Biochemist: The target is the medium/long-chain acyl-CoA thioesterase YigI from Pseudomonadota, and the binder is an antibody Fv.

Target sequence: MVRASFAKQGMLQAIGARLVSIEPGQCRIDLPYSDAVSQQQGFFHGGAIGAIGDVAAGYAAYSLMPQGSEVLTVEYKINLVKAARPPLLLAEAQVLRAGRTLTVCRSEVFRVEGSDRELCAVLQATMMRVEPAVR

Starting design: VH: EVQLVESGGGLVQPGGSLRLSCAASGFTLSNYQIHWVRKAPGKGLEWVARIYSYDGSTRYADSVKGRFTISADTSKNTAYLQMNSLRAEDTAVYYCSRDRGGEAGALEYWGQGTLVTVSS VL: DIQMTQSPSSLSASVGDRVTITCRASQDIYKFLAWYQEKPGKAPKLLIYSADSLASGVPSRFSGSRSGTDFTLTISSLQPEDFATYYCQQGFGTPWTFGQGTKVEIK

The two are predicted to dock like this:
């Protein structure tokens, strides 16, 4: 279900992001470096970092919602705490608190090089559950 | 046109030192990783070291760690490999190479190589 | 360290043959696998990057593929100028590592 939804994420498909894992209240998305996500100094663009962090948080929240729900990001704050260098970013999101309407998540985005990983960004995000339109 | 020109190779006794230079043209050194790769007689390619001159971060192969130092002078658009405590097994052609511009993991441009011979 | 096991160490083939060379990584390296051609007295030349992307100026008879940690270089129709030693190389983690090489000889 989440994997099928992820496959329809046109932007994430275009930049080469991959759904690594999904578990109740947790989601991991990785992003191999490419020209599509570059910024002028050869790092990952801050927008790409934000995108994988946000989507991971959204799916972490979605995994706890009733079937048929949809999820929207209300807000997030990102702190870019270190330059995100190639080769790979890994976003790890987890739910901090799941309410009826609002779910609060944390995403951490790491640079991964072999067995080394290094924190590059931290997000706190608020996700809203939306009921699908009745037809 | 991207070019890399190595210099500084030669004959040196075991325990000696040598400094290789890699003069870059056609690109700004600080925007790319510079790597040293060597090929010993009768052996395959071996990665030696890299520098990312934007932040000065370096990495080394275990075989050279503590003996070799990679550096860059962005004002001269030149990278260097300082080789100390040289051993016979360090005998090789040394190539300077530039990565593919952030595509992580591939070396697109190579110099002609400079021969280092470590012999009594 | 990430080990790259390349096979075969040498092969003989005729002009026009389909040639395949394989490389296995000791752990997941994602797409960060490159193939190089080396000829005597010359620097290595990049053929394939990111497992399956053809480098600029490289003939289309060269291709790369990935299945998990197994990678393949294919020459669809071997030409006389393809006499060389071929190396795979992982660029996911330092130290970057090469396979031991495959020498391609024409019968």

How does it sit?

Structural biologist: Every structure and outcome here is computed rather than measured. Numbering is sequential along each chain; H: and L: mark the heavy and light chains, and target residues have no prefix.

The antibody covers mostly loops and neighbouring strands. L:Y30 rests against R18 and L88, L:F32 against P32 and P87, and L:F92 against P87, L88 and G114. H:A104 touches P86 and P87, while H:Y52 and H:Y54 lean on F43. Salt bridges join H:D55 to R85 and H:R50 to E113. This design is the initial reference, and any variant that beats the reference replaces it.

Biochemist: What does H:G102E + H:E103Y + L:F92Y + L:T94K, across both CDR3 loops, do?

Structural biologist: It ranks far lower and is dropped. No reliable binding pose emerges. In the reference, H:G102 grazes Y33 and P86, H:E103 lies near the like-charged D35, and L:T94 brushes E113. L:F92 supplies both packing and a backbone hydrogen bond to G114. Any of these mutations could be responsible.

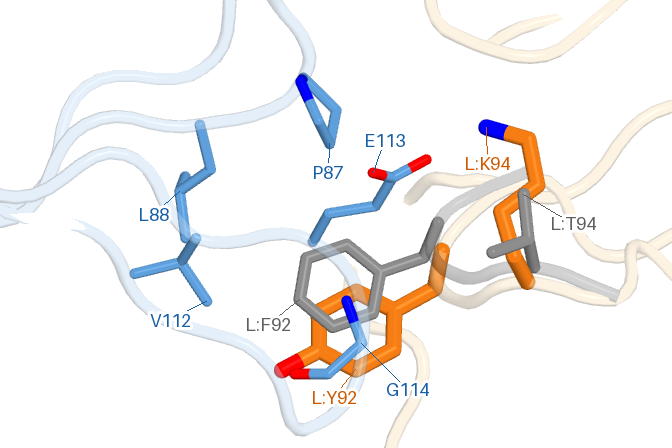
L:F92Y + L:T94K overlaid on the reference pose near P87, L88, E113 and G114, with old side chains gray, new ones orange and target residues blue. Only one of the repeated predictions is pictured each time, with dashes for its possible hydrogen bonds; the text counts only contacts that most of the models share.

Biochemist: And H:Y54V, in CDR-H2?

Structural biologist: Predicted binding is stronger, and this becomes the reference. The tyrosine packs against F43, whereas valine makes no lasting target contact. The ring is evidently dispensable, but the contacts do not explain the gain.

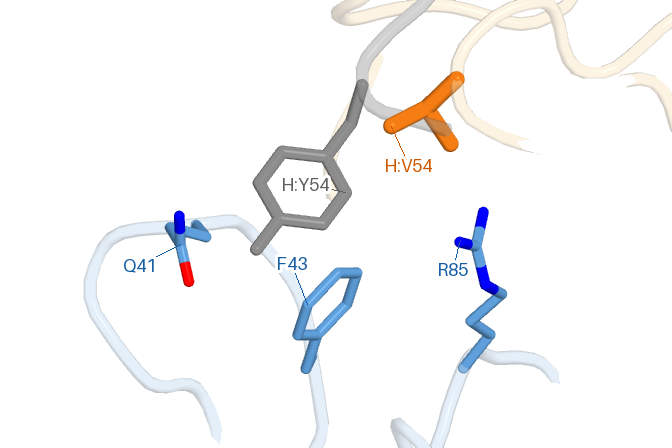
H:Y54V with Q41, F43 and R85.

Biochemist: What about H:V54E at the same position?

Structural biologist: That is superior by the score and is carried forward. Where valine has no steady partner, glutamate forms a salt bridge with R85, and H:Y52 gains a hydrogen bond to R111. An acid plausibly suits this arginine-bearing patch.

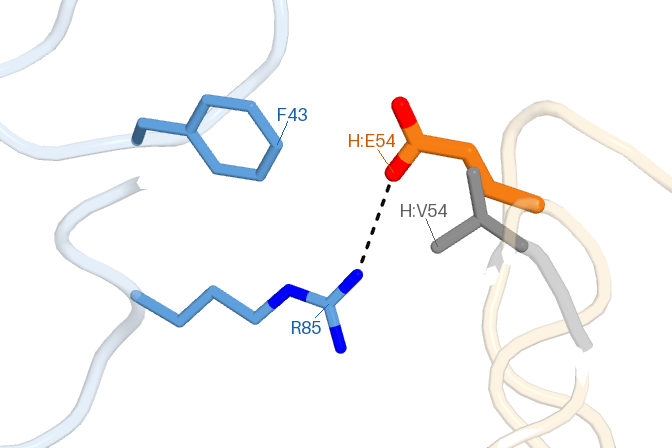
H:V54E with F43 and R85.

Biochemist: How does H:A104V fare in CDR-H3?

Structural biologist: It is a large predicted loss, so alanine stays. Its small methyl group fits against P86 and P87, while the valine variant has no trustworthy pose. Branching right beside the backbone may be awkward against those rigid rings.

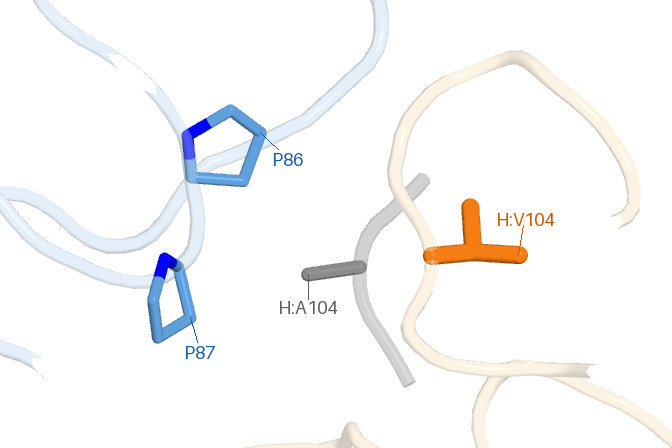
H:A104V with P86 and P87.

Biochemist: What happens with L:F92D + L:T94K in CDR-L3?

Structural biologist: The pair is predicted to be very damaging and is discarded. The complex cannot be modelled with confidence. Aspartate replaces the ring covering P87, L88 and G114 with a charge, probably a poor match for that nonpolar surface. Lysine also replaces a threonine at the edge of E113, so this variant cannot separate the effects.

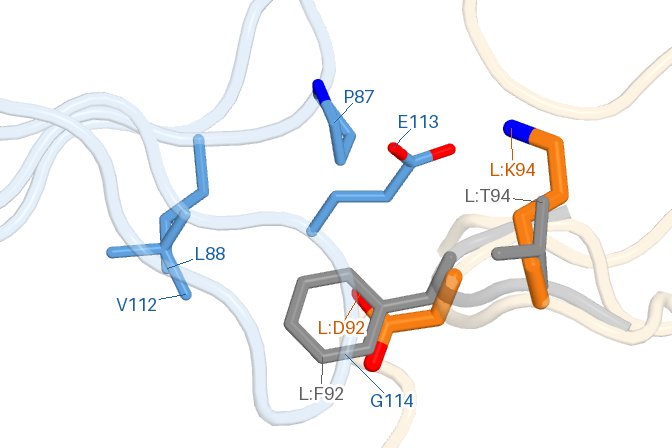
L:F92D + L:T94K overlaid on the reference pose near P87, L88, E113 and G114.

Biochemist: And L:K31I, in CDR-L1?

Structural biologist: Predicted binding is weaker, and the reference stands. Lysine donates a hydrogen bond to the backbone of Y33, while isoleucine only grazes that residue. The loss may come from giving up the bond with nothing to compensate.

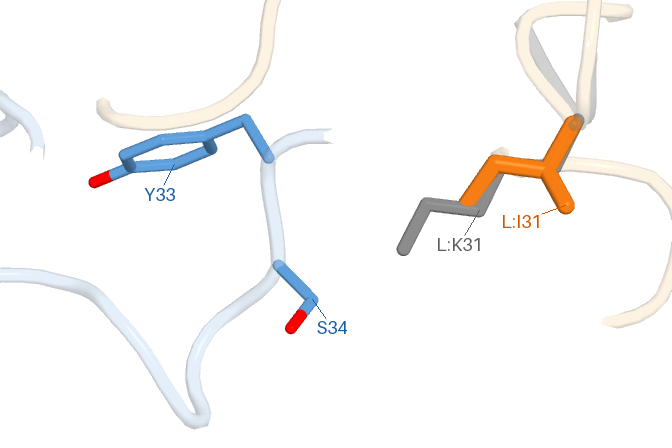
L:K31I with Y33 and S34.

Biochemist: What about H:D55M in CDR-H2?

Structural biologist: It is far inferior by the score, so aspartate stays. Neutral methionine cannot reproduce the salt bridge with R85, and no dependable pose is found. That charge pair probably anchors the loop, even with H:E54 next door.

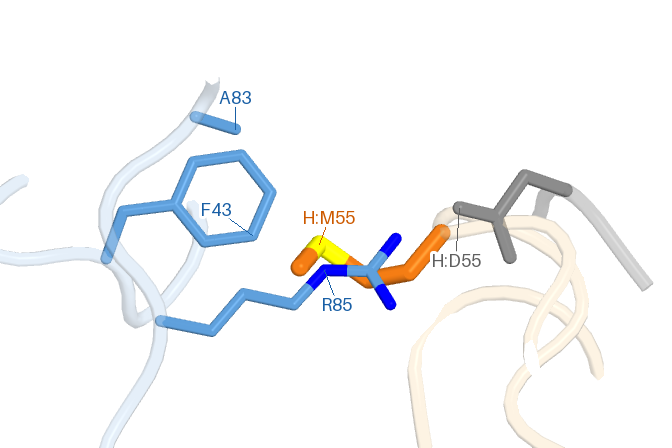
H:D55M overlaid on the reference pose near F43, A83 and R85.

Biochemist: What does L:T94K do alone?

Structural biologist: It ranks lower and is not kept. Threonine hardly reaches E113, and lysine forms a salt bridge with it, but H:R50 loses its own bridge to that glutamate. The two bases seem to compete for one partner. This milder setback also points to L:F92D as the main problem in the earlier pair.

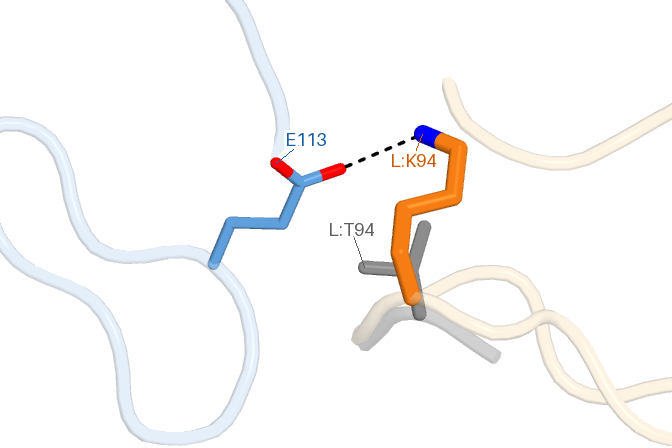
L:T94K with E113.

Biochemist: How about H:S57Y in CDR-H2?

Structural biologist: It is predicted to be tolerated, ranking about level, so the reference holds. Serine by now only skims R85. Tyrosine hydrogen-bonds to R111 and E118, H:R59 pairs with E118, and H:Y52 packs on F43 but loses its bond to R111. These extra contacts bring no clear net benefit.

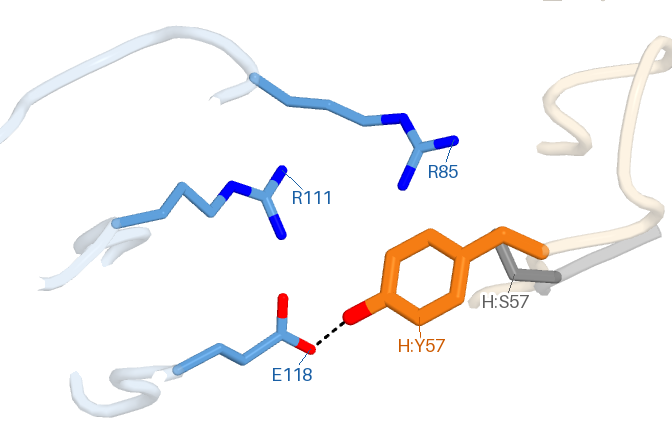
H:S57Y with R85, R111 and E118.

Biochemist: And L:Y30I in CDR-L1?

Structural biologist: Predicted binding is much weaker, and tyrosine stays. Isoleucine still touches R18, P32 and L88, but loses both the packing and the hydrogen bond with target D30. L:D28 also loses a salt bridge to R18, although L:R66 no longer crowds that arginine. The site seems to need tyrosine's reach and polar tip as well as its nonpolar surface.

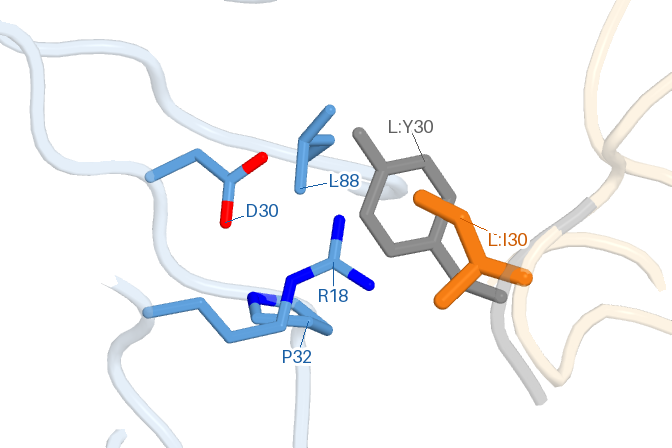
L:Y30I with R18, D30, P32 and L88.

Biochemist: What comes of H:R50Y + H:G102Y + L:F32V + L:F92V?

Structural biologist: A large predicted loss, and none is adopted. There is no credible pose. The variant removes the arginine paired with E113, adds bulk where the H:G102 backbone bonds to Y33, and shrinks both phenylalanines around P87. Aromatic faces generally pack well against proline, so losing them may hurt, but no single mutation can be blamed.

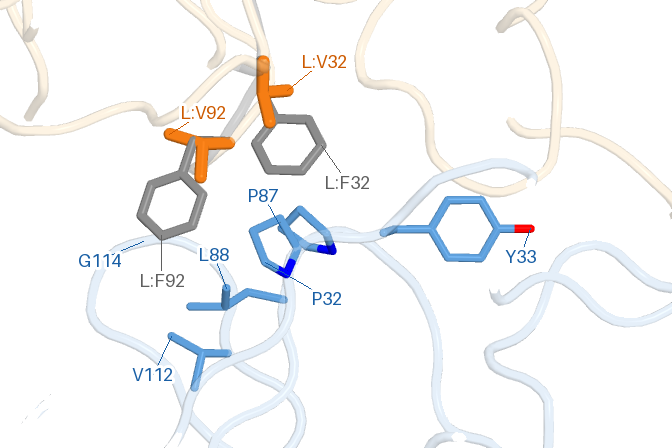
L:F32V + L:F92V overlaid on the reference pose near P32, P87, L88 and G114.

Biochemist: What about H:I34V + H:A104P, in CDR-H1 and CDR-H3?

Structural biologist: The pair is predicted to be advantageous and becomes the reference. Neither residue at H:34 contacts the target steadily. H:P104 keeps alanine's packing on P86 and P87 and adds Y33. Since valine ranks poorly here, shape may matter more than size: proline curls back onto the backbone and stiffens the loop. An indirect contribution from H:I34V remains possible.

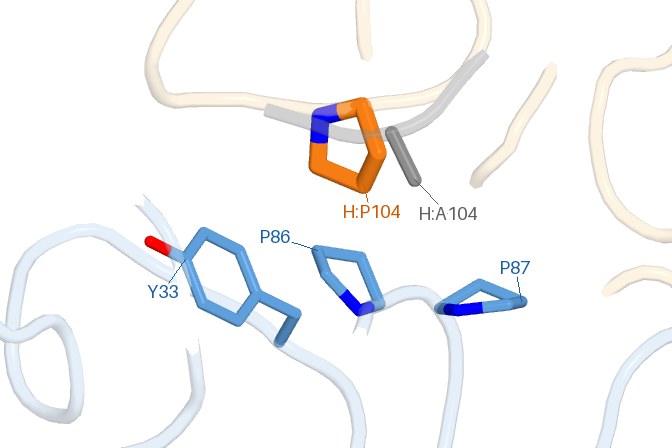
H:A104P with Y33, P86 and P87.

Biochemist: And H:G102K + H:E103K + H:E108D + L:K31P, in CDR-H3 and CDR-L1?

Structural biologist: This ranks higher, and all four are carried forward. H:K102 packs against Q40, where glycine only brushes Y33 and D35. H:K103 has no steady contact but removes an acid from beside D35, and H:108 stays clear of the target either way. H:R59 also leaves the like-charged R111.

Against that, H:P104 loses its packing on P87, and L:Y30 its packing on D30. L:P31 gives up the hydrogen bond to Y33 and just grazes P32, so that bond is expendable in this setting. Less repulsion and the Q40 contact may outweigh the losses, but the credit belongs to the group.

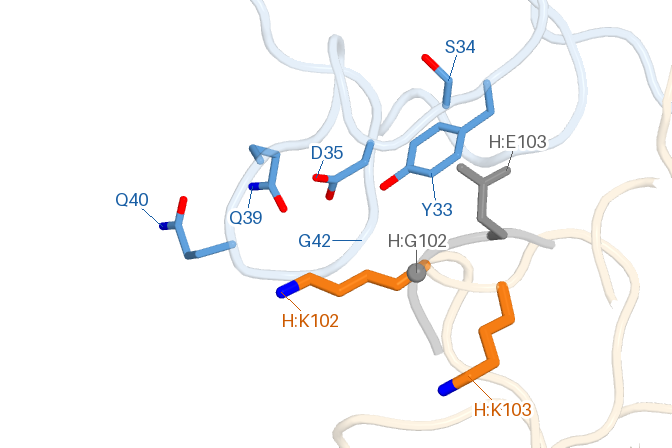
H:G102K + H:E103K with Y33, D35, Q39 and Q40.

Biochemist: How does H:E54F + H:D55G + L:P31Q + L:G91R do?

Structural biologist: It is predicted to be severely damaging, leaving the reference in place. No convincing pose forms. Both acids near R85 disappear, although only H:D55 still bridges to it in the reference. Larger side chains also replace L:P31 and L:G91, which lightly touch P32 and P87. The result agrees with H:D55M, but crowding could contribute too.

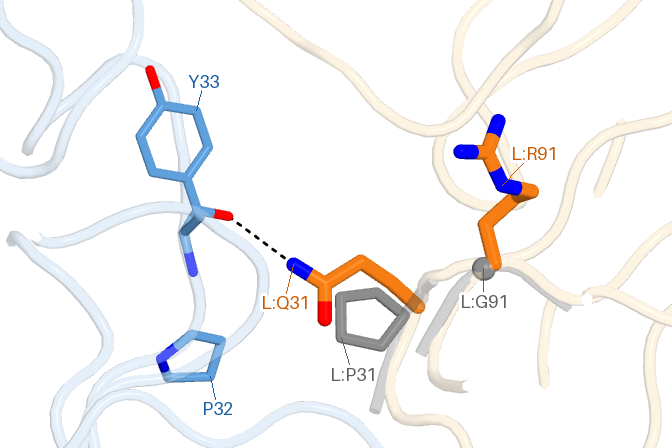
L:P31Q + L:G91R with P32 and Y33.

Biochemist: What about H:S57D in CDR-H2?

Structural biologist: Predicted binding is essentially unchanged, so serine stays. In place of serine's faint contact with R85, aspartate sits near the like-charged E118, while H:R59 gains a salt bridge with E113. These effects may cancel.

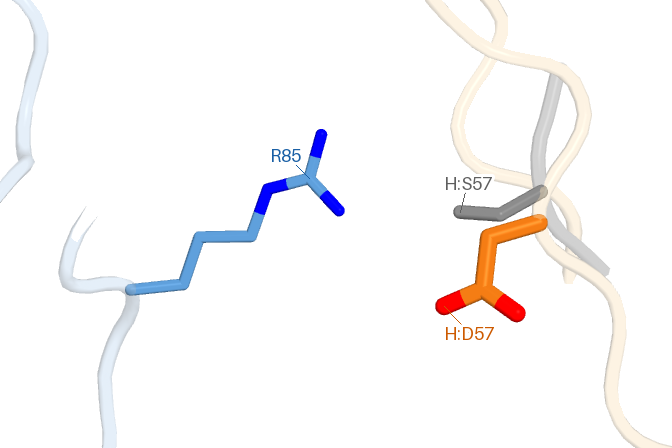
H:S57D with R85.

Biochemist: Which design is best overall?

Structural biologist: The one carrying H:I34V + H:Y54E + H:G102K + H:E103K + H:A104P + H:E108D + L:K31P. It ranks far higher than the start, and its interface is predicted with confidence.

Final design: VH: EVQLVESGGGLVQPGGSLRLSCAASGFTLSNYQVHWVRKAPGKGLEWVARIYSEDGSTRYADSVKGRFTISADTSKNTAYLQMNSLRAEDTAVYYCSRDRGKKPGALDYWGQGTLVTVSS VL: DIQMTQSPSSLSASVGDRVTITCRASQDIYPFLAWYQEKPGKAPKLLIYSADSLASGVPSRFSGSRSGTDFTLTISSLQPEDFATYYCQQGFGTPWTFGQGTKVEIK

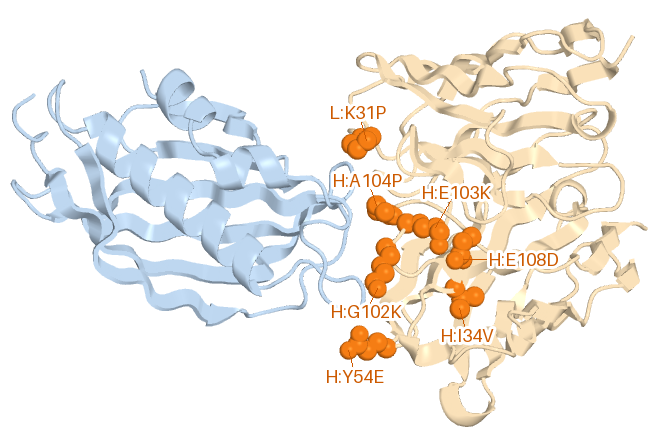
The whole final complex, with the target pale blue, the binder pale orange and side chains that differ from the start as orange spheres.

Biochemist: So what does this target want from a binder?

Structural biologist: The predictions favor aromatic cover for its proline-rich surface: tyrosine at L:30, packing on R18 and L88 and bonding to D30, and phenylalanines at L:32 and L:92 around P87. They favor compact proline or alanine at H:104, against P86.

Matched charges surround that patch, with H:D55 on R85, H:R50 on E113 and H:R59 on D116, while H:Y52 packs on R85 and bonds to R111. Glutamate is the best residue tried at H:54, though its salt bridge does not persist. H:R100 and H:K102 engage Q40, and lysines at H:102 and H:103 are favored as part of a group. H:57 is permissive.

The predictions argue against valine at H:104, isoleucine at L:30 or L:31, removing the acid at H:55, a second base competing for E113, and probably an acid at L:92. A new contact is worth judging by what it displaces.